Sequence variants of a nanobody against a bacterial MaoC-like domain-containing protein

The target was a bacterial MaoC-like domain-containing protein: MTDRYYEDFKIGDRFVSGGMTMTEAGIIEFARQWDPQPFHVDAEFAKKWTYGGLIASGLHTMSVTLRLWLDLGIFRASSLGSPGIGEVQFPRPVRPGDTLRVVTDITELRLSSSKPDRGVARIRQVTINQRDEPVMEQETTIFLRRRPAPAIALSARS

The starting nanobody, numbered sequentially along its chain, was: EVQLVESGGGVVQPGGSLRLSCAASGFTFSRAFLYWYRQAAGIERELIASITTGGSPFYVDSVKGRFTISRDNSENTMYLQMNSLRAEDTGLYYCAAFVRRDGEYKFYWGQGTLVTVSS

Folding the sequences together gives this model.
């Protein structure tokens, strides 16, 4: 995979991840550690609750989204981290057996006004199930390194 | 066969309005991400608006507040309502769809409809 830097991206660039199937055991195990609401951990309680069965924690869906995005390696060489995650929406529950993918669009690119070694990307991620229905939507800002000067070009100046 | 057919382009004065349509066939429309792009002379196509399978719109800053994207899944048609048109909005407008076909996600283009904003 070729390293990509701020200059290699444009608004409207789009990426689609591989799939990950959410298992009942995985849903319960994540929620036991991080979000132990009854409808995430107790299948018998969840059948009687408003969702009609177990659903994954929203935090679990966010974590899977990040994993699927990172597996693509798009920002591997350039990411300098993120100042935060914007608005997150969960329009549909995630259930055991759902297979998730994330579609990521670059929605903004600009040079940093304060730090000349980087730009700022805004990405919109829509996590979809196997029926292409959104289960999560979020926007994230990421700082991206600019392309480093080539070592050969620096040598040639002397 | 995937088909995307734009219509509604034309000549309009600055400040005017147009409504573009994109009629689609050959795929499950409700399962597609949908996009409008435009291309001015001598420039690459640029994304201007998109709408998710769930109906959530996105707009680039240059059109936000003036353009409205929508979809009608019962008619397999996407729309772009363009208000307060400016000379810099002149260009060829393309609809596009991103949809899974044969196990792969593929991006399909329409042929474009011309919008001319003349002063």
């Amino acid at each position: 995979m070729t390293d990509r830097y701020y200059e290699d991206f444009k608004i409207g660039d789009r990426f689609v991840s591989g799939g990950m199937t959410m298992t009942e055991a995985g849903i319960i195990e994540f929620a036991r550690q991080w979000d132990p609401q009854p409808f995430h951990v107790d299948a018998e309680f969840a059948k009687k609750w408003t969702y009609g069965g177990l659903i994954a924690s929203g935090l679990h869906t966010m974590s899977v989204t990040l994993r699927l995005w990172l597996d693509l390696g798009i920002f591997r060489a350039s990411s300098l981290g993120s100042p935060g995650i914007g608005e997150v929406q969960f329009p549909r529950p995630v259930r055991p057996g759902d297979t998730l993918r994330v579609v990521t669009d670059i929605t903004e690119l600009r040079l940093s006004s304060s730090k000349p070694d980087r730009g700022v990307a805004r990405i919109r991620q829509v996590t979809i199930n196997q029926r292409d229905e959104p289960v999560m939507e979020q926007e994230t800002t990421i700082f991206l390194r600019r392309r480093p000067a080539p070592a050969i070009a620096l040598s040639a100046r002397s | 066969e995937v088909q995307l057919v734009e219509s509604g382009g034309g000549v309009v004065q600055p400040g005017g309005s147009l409504r573009l349509s994109c009629a689609a066939s050959g795929f499950t429309f409700s399962r597609a991400f949908l996009y409008w792009y435009r291309q001015a002379a001598g420039i690459e196509r640029e994304l201007i608006a998109s709408i998710t399978t769930g109906g959530s719109p996105f707009y680039v800053d240059s059109v936000k507040g003036r353009f409205t994207i929508s979809r009608d899944n019962s008619e397999n048609t996407m729309y772009l309502q363009m208000n307060s048109l400016r000379a810099e909005d002149t260009g060829l407008y393309y609809c596009a769809a991103f949809v899974r076909r044969d196990g792969e996600y593929k991006f399909y283009w329409g042929q474009g409809t011309l919008v001319t904003v003349s002063s």

All structures and binding effects described here were predicted by computer, and none was measured in an experiment.

1. The first candidate carried P57Y in the binder's CDR2, a swap that was predicted to be neutral. The proline had made a hydrogen bond to target R124 through its backbone, and the tyrosine made the same bond. A backbone contact can survive a very different side chain, which probably explained the tolerance. Binder Y35 also picked up a hydrogen bond to target D105, with no net benefit. The starting design remained the parent sequence, the best so far and the basis for the next swap.

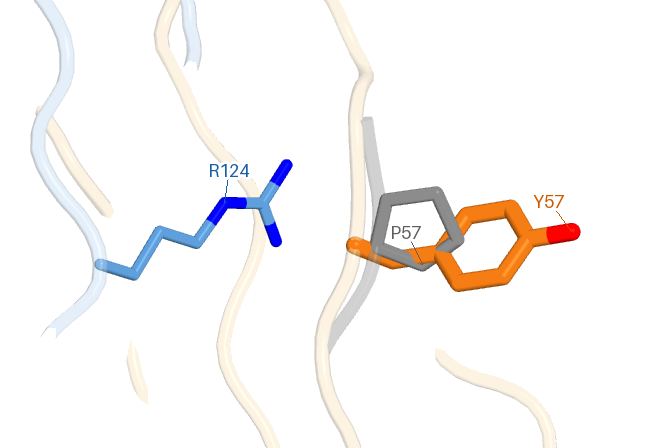
P57Y beside target R124, with the old side chain in gray, the new one in orange and the target in blue. Dashes in these pictures mark polar contacts in a single prediction; the description keeps to bonds found in a majority of the models.

2. Next came F33E in CDR1, which was computed to be highly unfavorable. The phenylalanine had rested against V103, V126 and I128, a hydrophobic patch on the target's strands. With glutamate there, the binder could not be placed reliably, so there were no new contacts to read. A likely reason was the cost of stripping water from a carboxylate and setting it against nonpolar side chains. The swap was dropped.

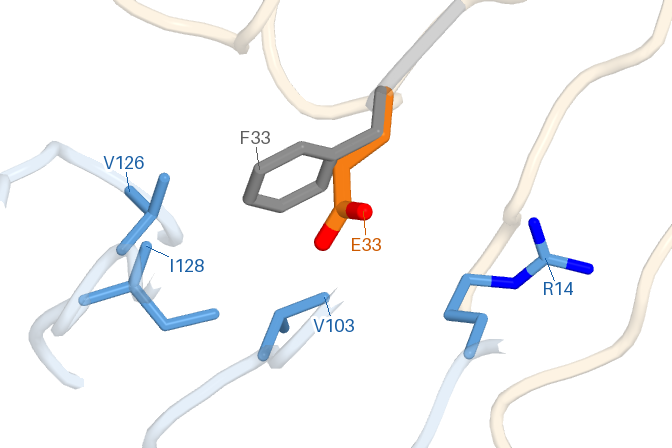
F33E laid onto the parent's pose, with target R14, V103, V126 and I128.

3. In CDR3, the swap F107E was predicted to be beneficial. The phenylalanine had lain against target R14, whereas the glutamate formed a salt bridge with it. The binder's framework joined in as well: Y37 touched target G12 and hydrogen-bonded to its backbone, and E46 met target I11. The same chemical change as in the previous candidate thus had the opposite effect, apparently because this time the acid faced a positive charge. This candidate became the parent sequence.

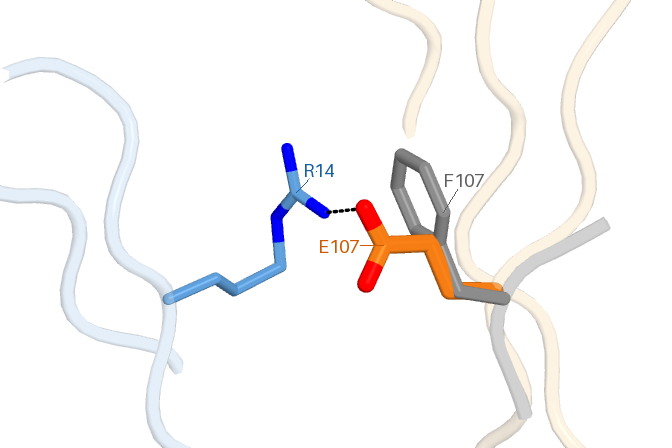
F107E beside target R14.

4. With T53I in CDR2, predicted binding was much weaker. The threonine had hydrogen-bonded to the backbone of target D132; isoleucine, which has no hydroxyl, leaned on target P134 instead. Binder R31 lost its salt bridge with D132 and moved its hydrogen bond from the target backbone at Q130 to that at R131, while binder F33 lost touch with target I128. New contacts from binder T52 to target E137 and from binder R100 to target D132 did not compensate. The hydroxyl seemed to help hold the binder against this target loop, and T53 stayed.

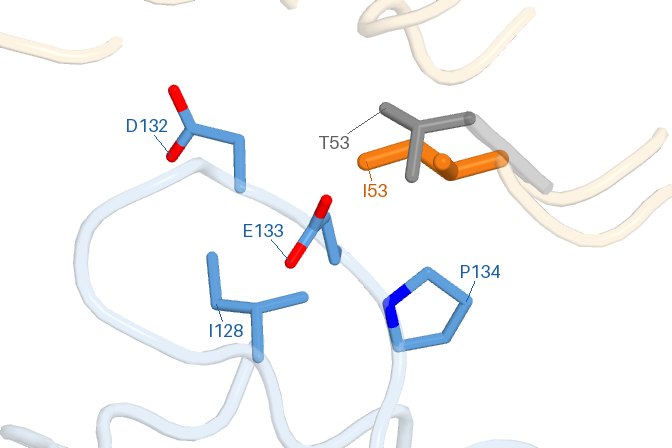
T53I with target I128, D132, E133 and P134.

5. The CDR3 swap F98L was expected to help. Leucine reached the same three target residues as phenylalanine had, R14, V16 and V103. Elsewhere, binder E44 came to rest on target K10, and binder F33 gave up its contact with V103. The smaller, more flexible side chain may have fitted the space more comfortably, although the contacts alone did not explain the gain. F98L joined F107E in the parent sequence.

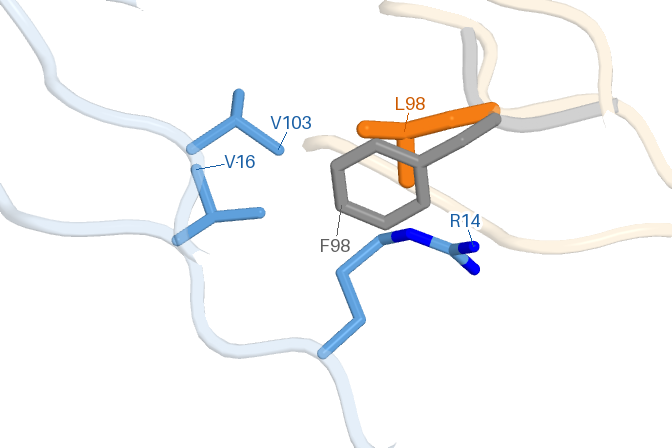
F98L with target R14, V16 and V103.

6. Adding a hydroxyl in CDR2, through F58Y, was predicted to be strongly deleterious. The phenylalanine had sat against target T107, R124 and E139. In the candidate, the binder shifted on the target and the tyrosine lay on V103 and I128 instead, while framework residues E44 and E46 lost their contacts with target K10 and I11. The original site perhaps had no room for an extra polar atom at the tip of the ring. The parent sequence kept F58.

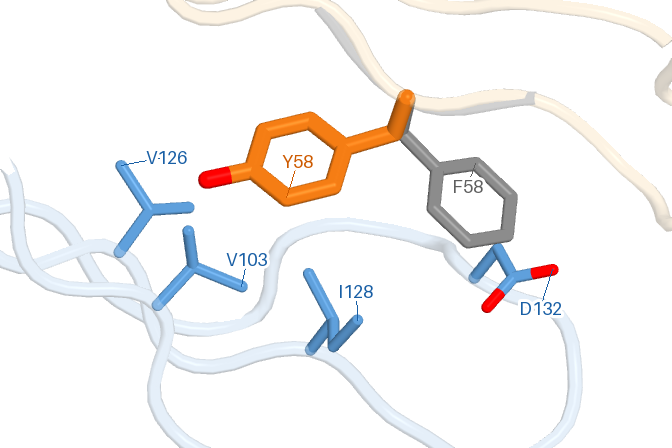
F58Y with the parent binder laid onto the new pose, showing target V103, V126, I128 and D132.

7. Back in CDR1, F33G was expected to hurt a great deal. In the parent sequence, the ring covered target V126 and I128. Glycine left no side chain to cover them, and the prediction gave no dependable arrangement of the two proteins. Together with F33E, this suggested that the position needed nonpolar bulk, though glycine may also have loosened the loop. The candidate was set aside.

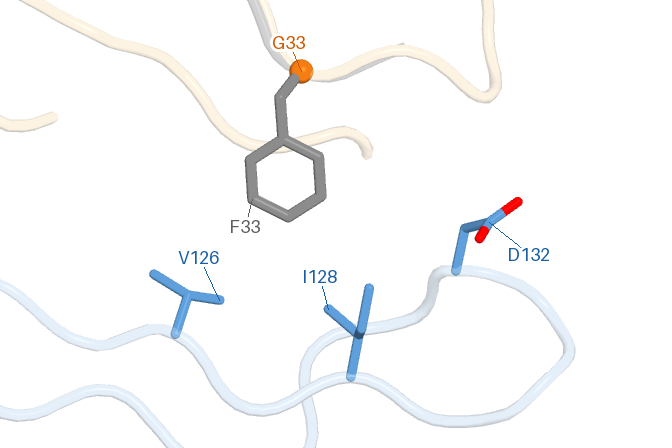
F33G laid onto the parent's pose, with target V126, I128 and D132.

8. Reversing a charge in CDR3 with E107R was computed to be very unfavorable. The glutamate had been paired with target R14 in a salt bridge, and the arginine candidate had no trustworthy binding geometry. Repulsion between two arginines was the natural inference. It fitted all three residues seen at this position, with the acid ahead of the uncharged ring and the base far behind the acid. E107 was retained.

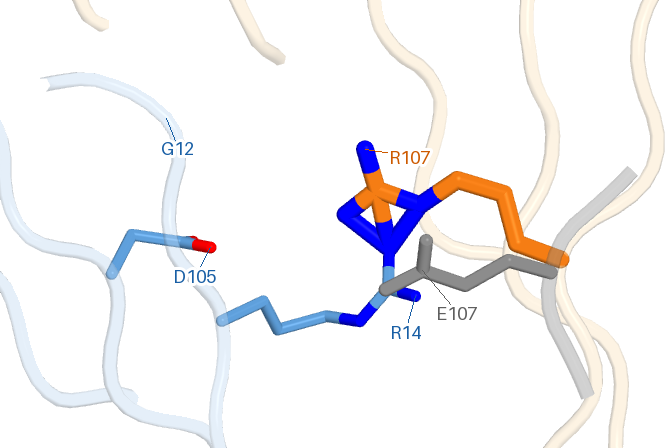
E107R with target G12, R14 and D105.

9. The next candidate carried F33L in CDR1, and its predicted binding was stronger. Where phenylalanine had pressed on target V126 and I128, leucine only grazed V103, and binder T53 gained a contact with target D132. Reduced contact at position 33 did not by itself explain an improvement. Possibly leucine kept the nonpolar bulk that glutamate and glycine lacked while letting the neighboring CDR2 settle closer. The parent sequence now held F33L, F98L and F107E.

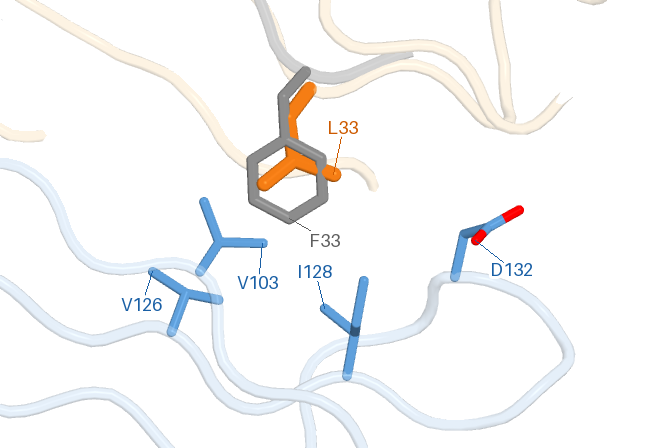
F33L with target V103, V126, I128 and D132.

10. Exchanging one base for another in CDR3, R100K was predicted to be harmless. The arginine had hydrogen-bonded to the target backbone at N129 and Q130, rested on Q130 and formed a salt bridge with D132, but it also sat near the positive charge of target R101. Lysine kept only the bond to the Q130 backbone. The lost attractions may have been balanced by relief from that repulsion. With nothing gained, the parent sequence stood.

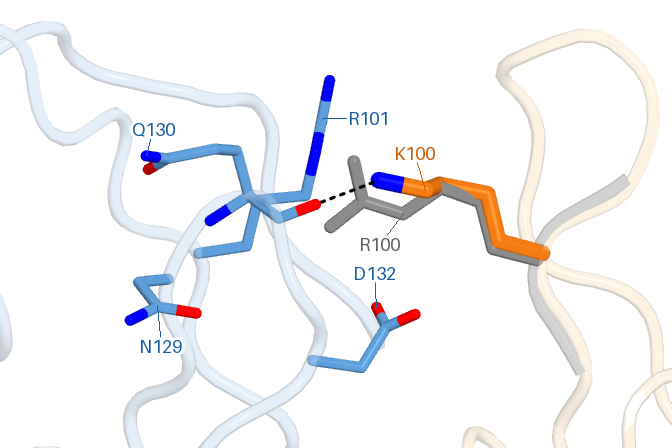
R100K with target R101, N129, Q130 and D132.

11. The CDR2 swap T53S left predicted binding about the same. Serine preserved the hydrogen bond to the backbone of target D132 but lost threonine's additional packing against that residue, while binder L33 made fuller contact with target V103. Set beside T53I, this pointed to the hydroxyl as the important part of threonine, with the methyl group dispensable. The swap was not carried forward.

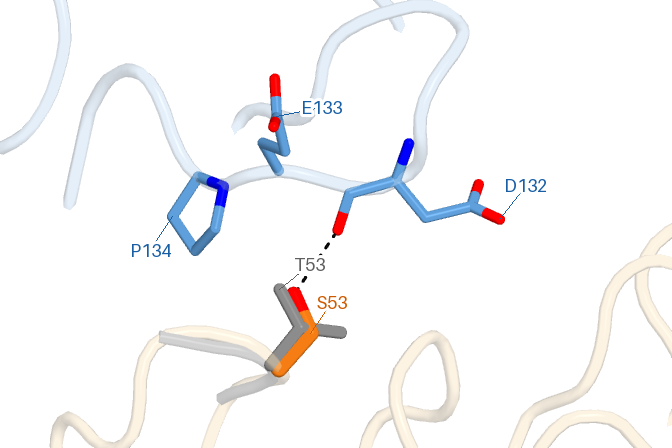
T53S with target D132, E133 and P134.

12. In the binder's CDR3, G103I was computed to be neutral. The glycine had made no consistent contact with the target, and the isoleucine merely brushed target R101. Binder R100 added some packing against target D132. The position appeared to lie at the rim of the interface, where a larger side chain could be accommodated but had little to hold. The parent sequence was unchanged.

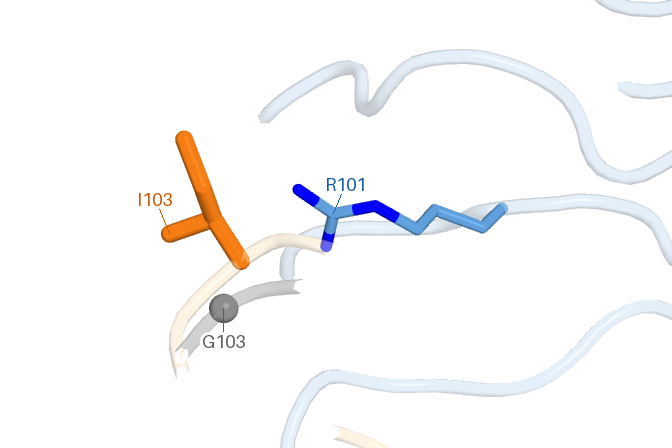
G103I beside target R101.

13. Moving a branch point in CDR3, L98I was predicted to be harmful. Leucine had touched target R14, V16 and V103, whereas isoleucine reached only R14. Binder L33 gained packing on V103, but binder R100 lost its hydrogen bond to the backbone of target Q130. Because the two isomers are equal in size, shape was the probable cause: isoleucine branches next to the backbone, while leucine and phenylalanine branch farther out, and both of those had reached the two valines. L98 stayed.

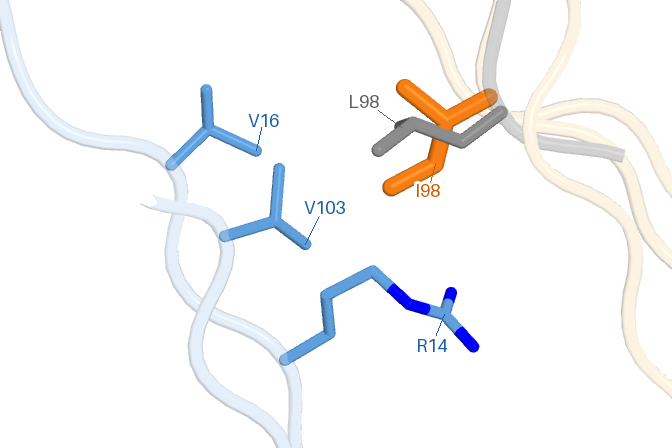
L98I with target R14, V16 and V103.

14. The candidate with Y35T in CDR1 had far weaker predicted binding. Tyrosine had both hydrogen-bonded to target R14 and lain against it, and threonine kept only the hydrogen bond. Nearby, binder Y37 lost its hydrogen bonds to R14 and to the backbone of target G12. A hydroxyl alone was apparently not enough, and the ring may have held the arginine in position for its other partners. The parent sequence kept its tyrosine.

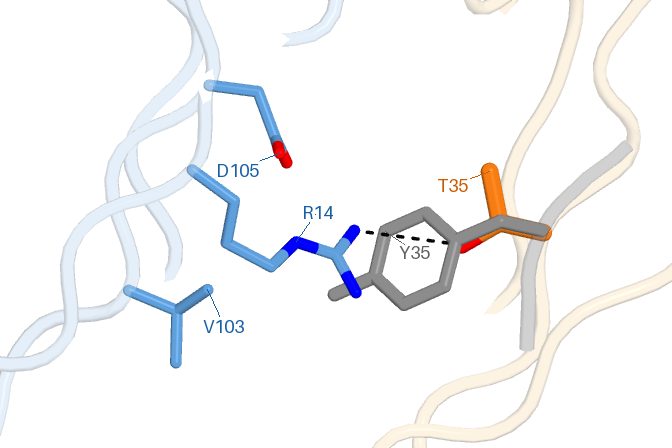
Y35T with target R14, V103 and D105.

15. In CDR2, G54I was expected neither to help nor to hurt. The glycine had only skimmed target P134, while isoleucine settled against both P91 and P134. The added contact brought no predicted gain, and the structure did not show why. Any benefit from covering the prolines may have been offset by the loss of glycine's backbone freedom. This swap was left behind.

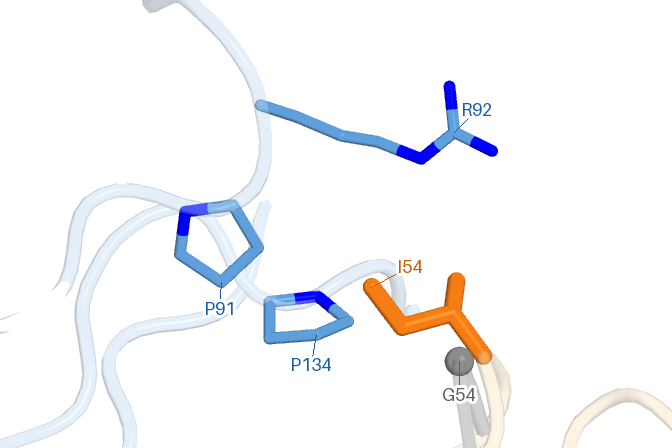
G54I with target P91, R92 and P134.

16. Enlarging a CDR2 ring with F58W was predicted to be severely deleterious. Phenylalanine's contacts with target T107, R124 and E139 disappeared, the binder moved, and the tryptophan found no lasting partner. Binder R100 lost its hydrogen bond to the backbone of target Q130. The move also separated binder D61 from the like-charged target E108, but that did not rescue the candidate. As with tyrosine, the site seemed unable to take a ring larger than phenylalanine's, and the swap was rejected.

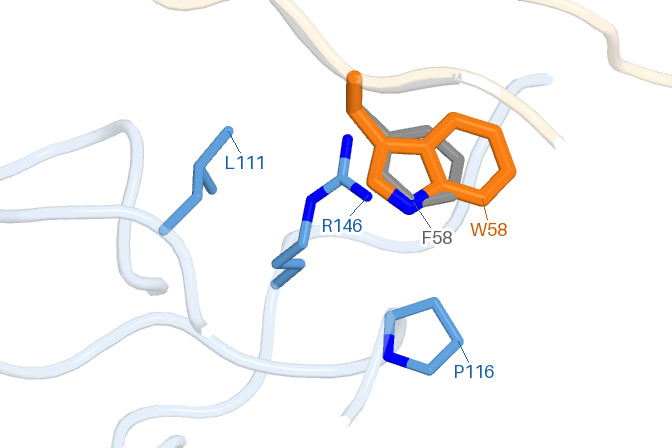
F58W with the parent binder laid onto the new pose, showing target L111, P116 and R146.

The best design overall was candidate 9, which combined F33L, F98L and F107E. Its predicted binding was far stronger than that of the starting nanobody, and its interface was modelled with confidence. Its sequence was: EVQLVESGGGVVQPGGSLRLSCAASGFTFSRALLYWYRQAAGIERELIASITTGGSPFYVDSVKGRFTISRDNSENTMYLQMNSLRAEDTGLYYCAALVRRDGEYKEYWGQGTLVTVSS

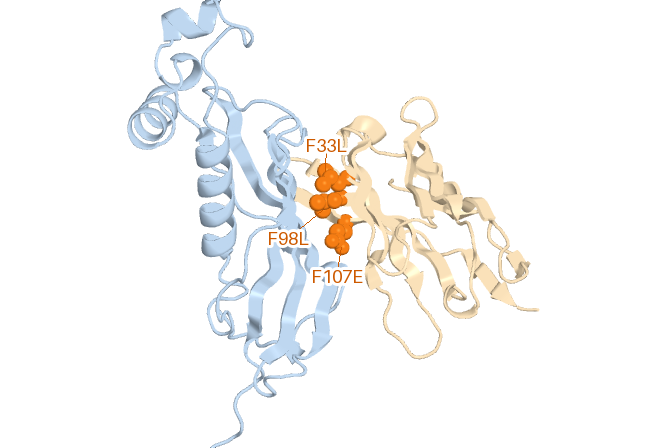
The whole final complex, with the target in pale blue, the binder in pale orange and the side chains that differ from the start as orange spheres.

What, then, did this target want from a binder? The predictions favored surrounding target R14 with complementary side chains. Glutamate at binder position 107 supplied the opposite charge, tyrosine at 35 supplied a ring and a hydrogen bond, and framework Y37 linked R14 to the backbone of target G12. Beside that arginine, the nonpolar strand surface around target V16 and V103 was best matched by medium-sized hydrophobic residues, with leucine preferred to phenylalanine at binder positions 33 and 98.

In CDR2, the predictions favored phenylalanine at 58, against target T107, R124 and E139, and a small hydroxyl-bearing residue at 53, either threonine or serine, to bond with the backbone of target D132. Binder R31, R100 and Y105 also engaged D132, although R100 could give way to lysine and the other two were never varied. Binder positions 54, 57 and 103 each accepted the one larger residue tried there, without benefit.

The changes to avoid, according to the predictions, were a positive charge at 107, an acid or glycine at 33, isoleucine at 53 or 98, loss of the ring at 35 and a larger ring at 58. On the whole, the predictions favored matching the charge and shape of each patch over simply adding bulk or contacts.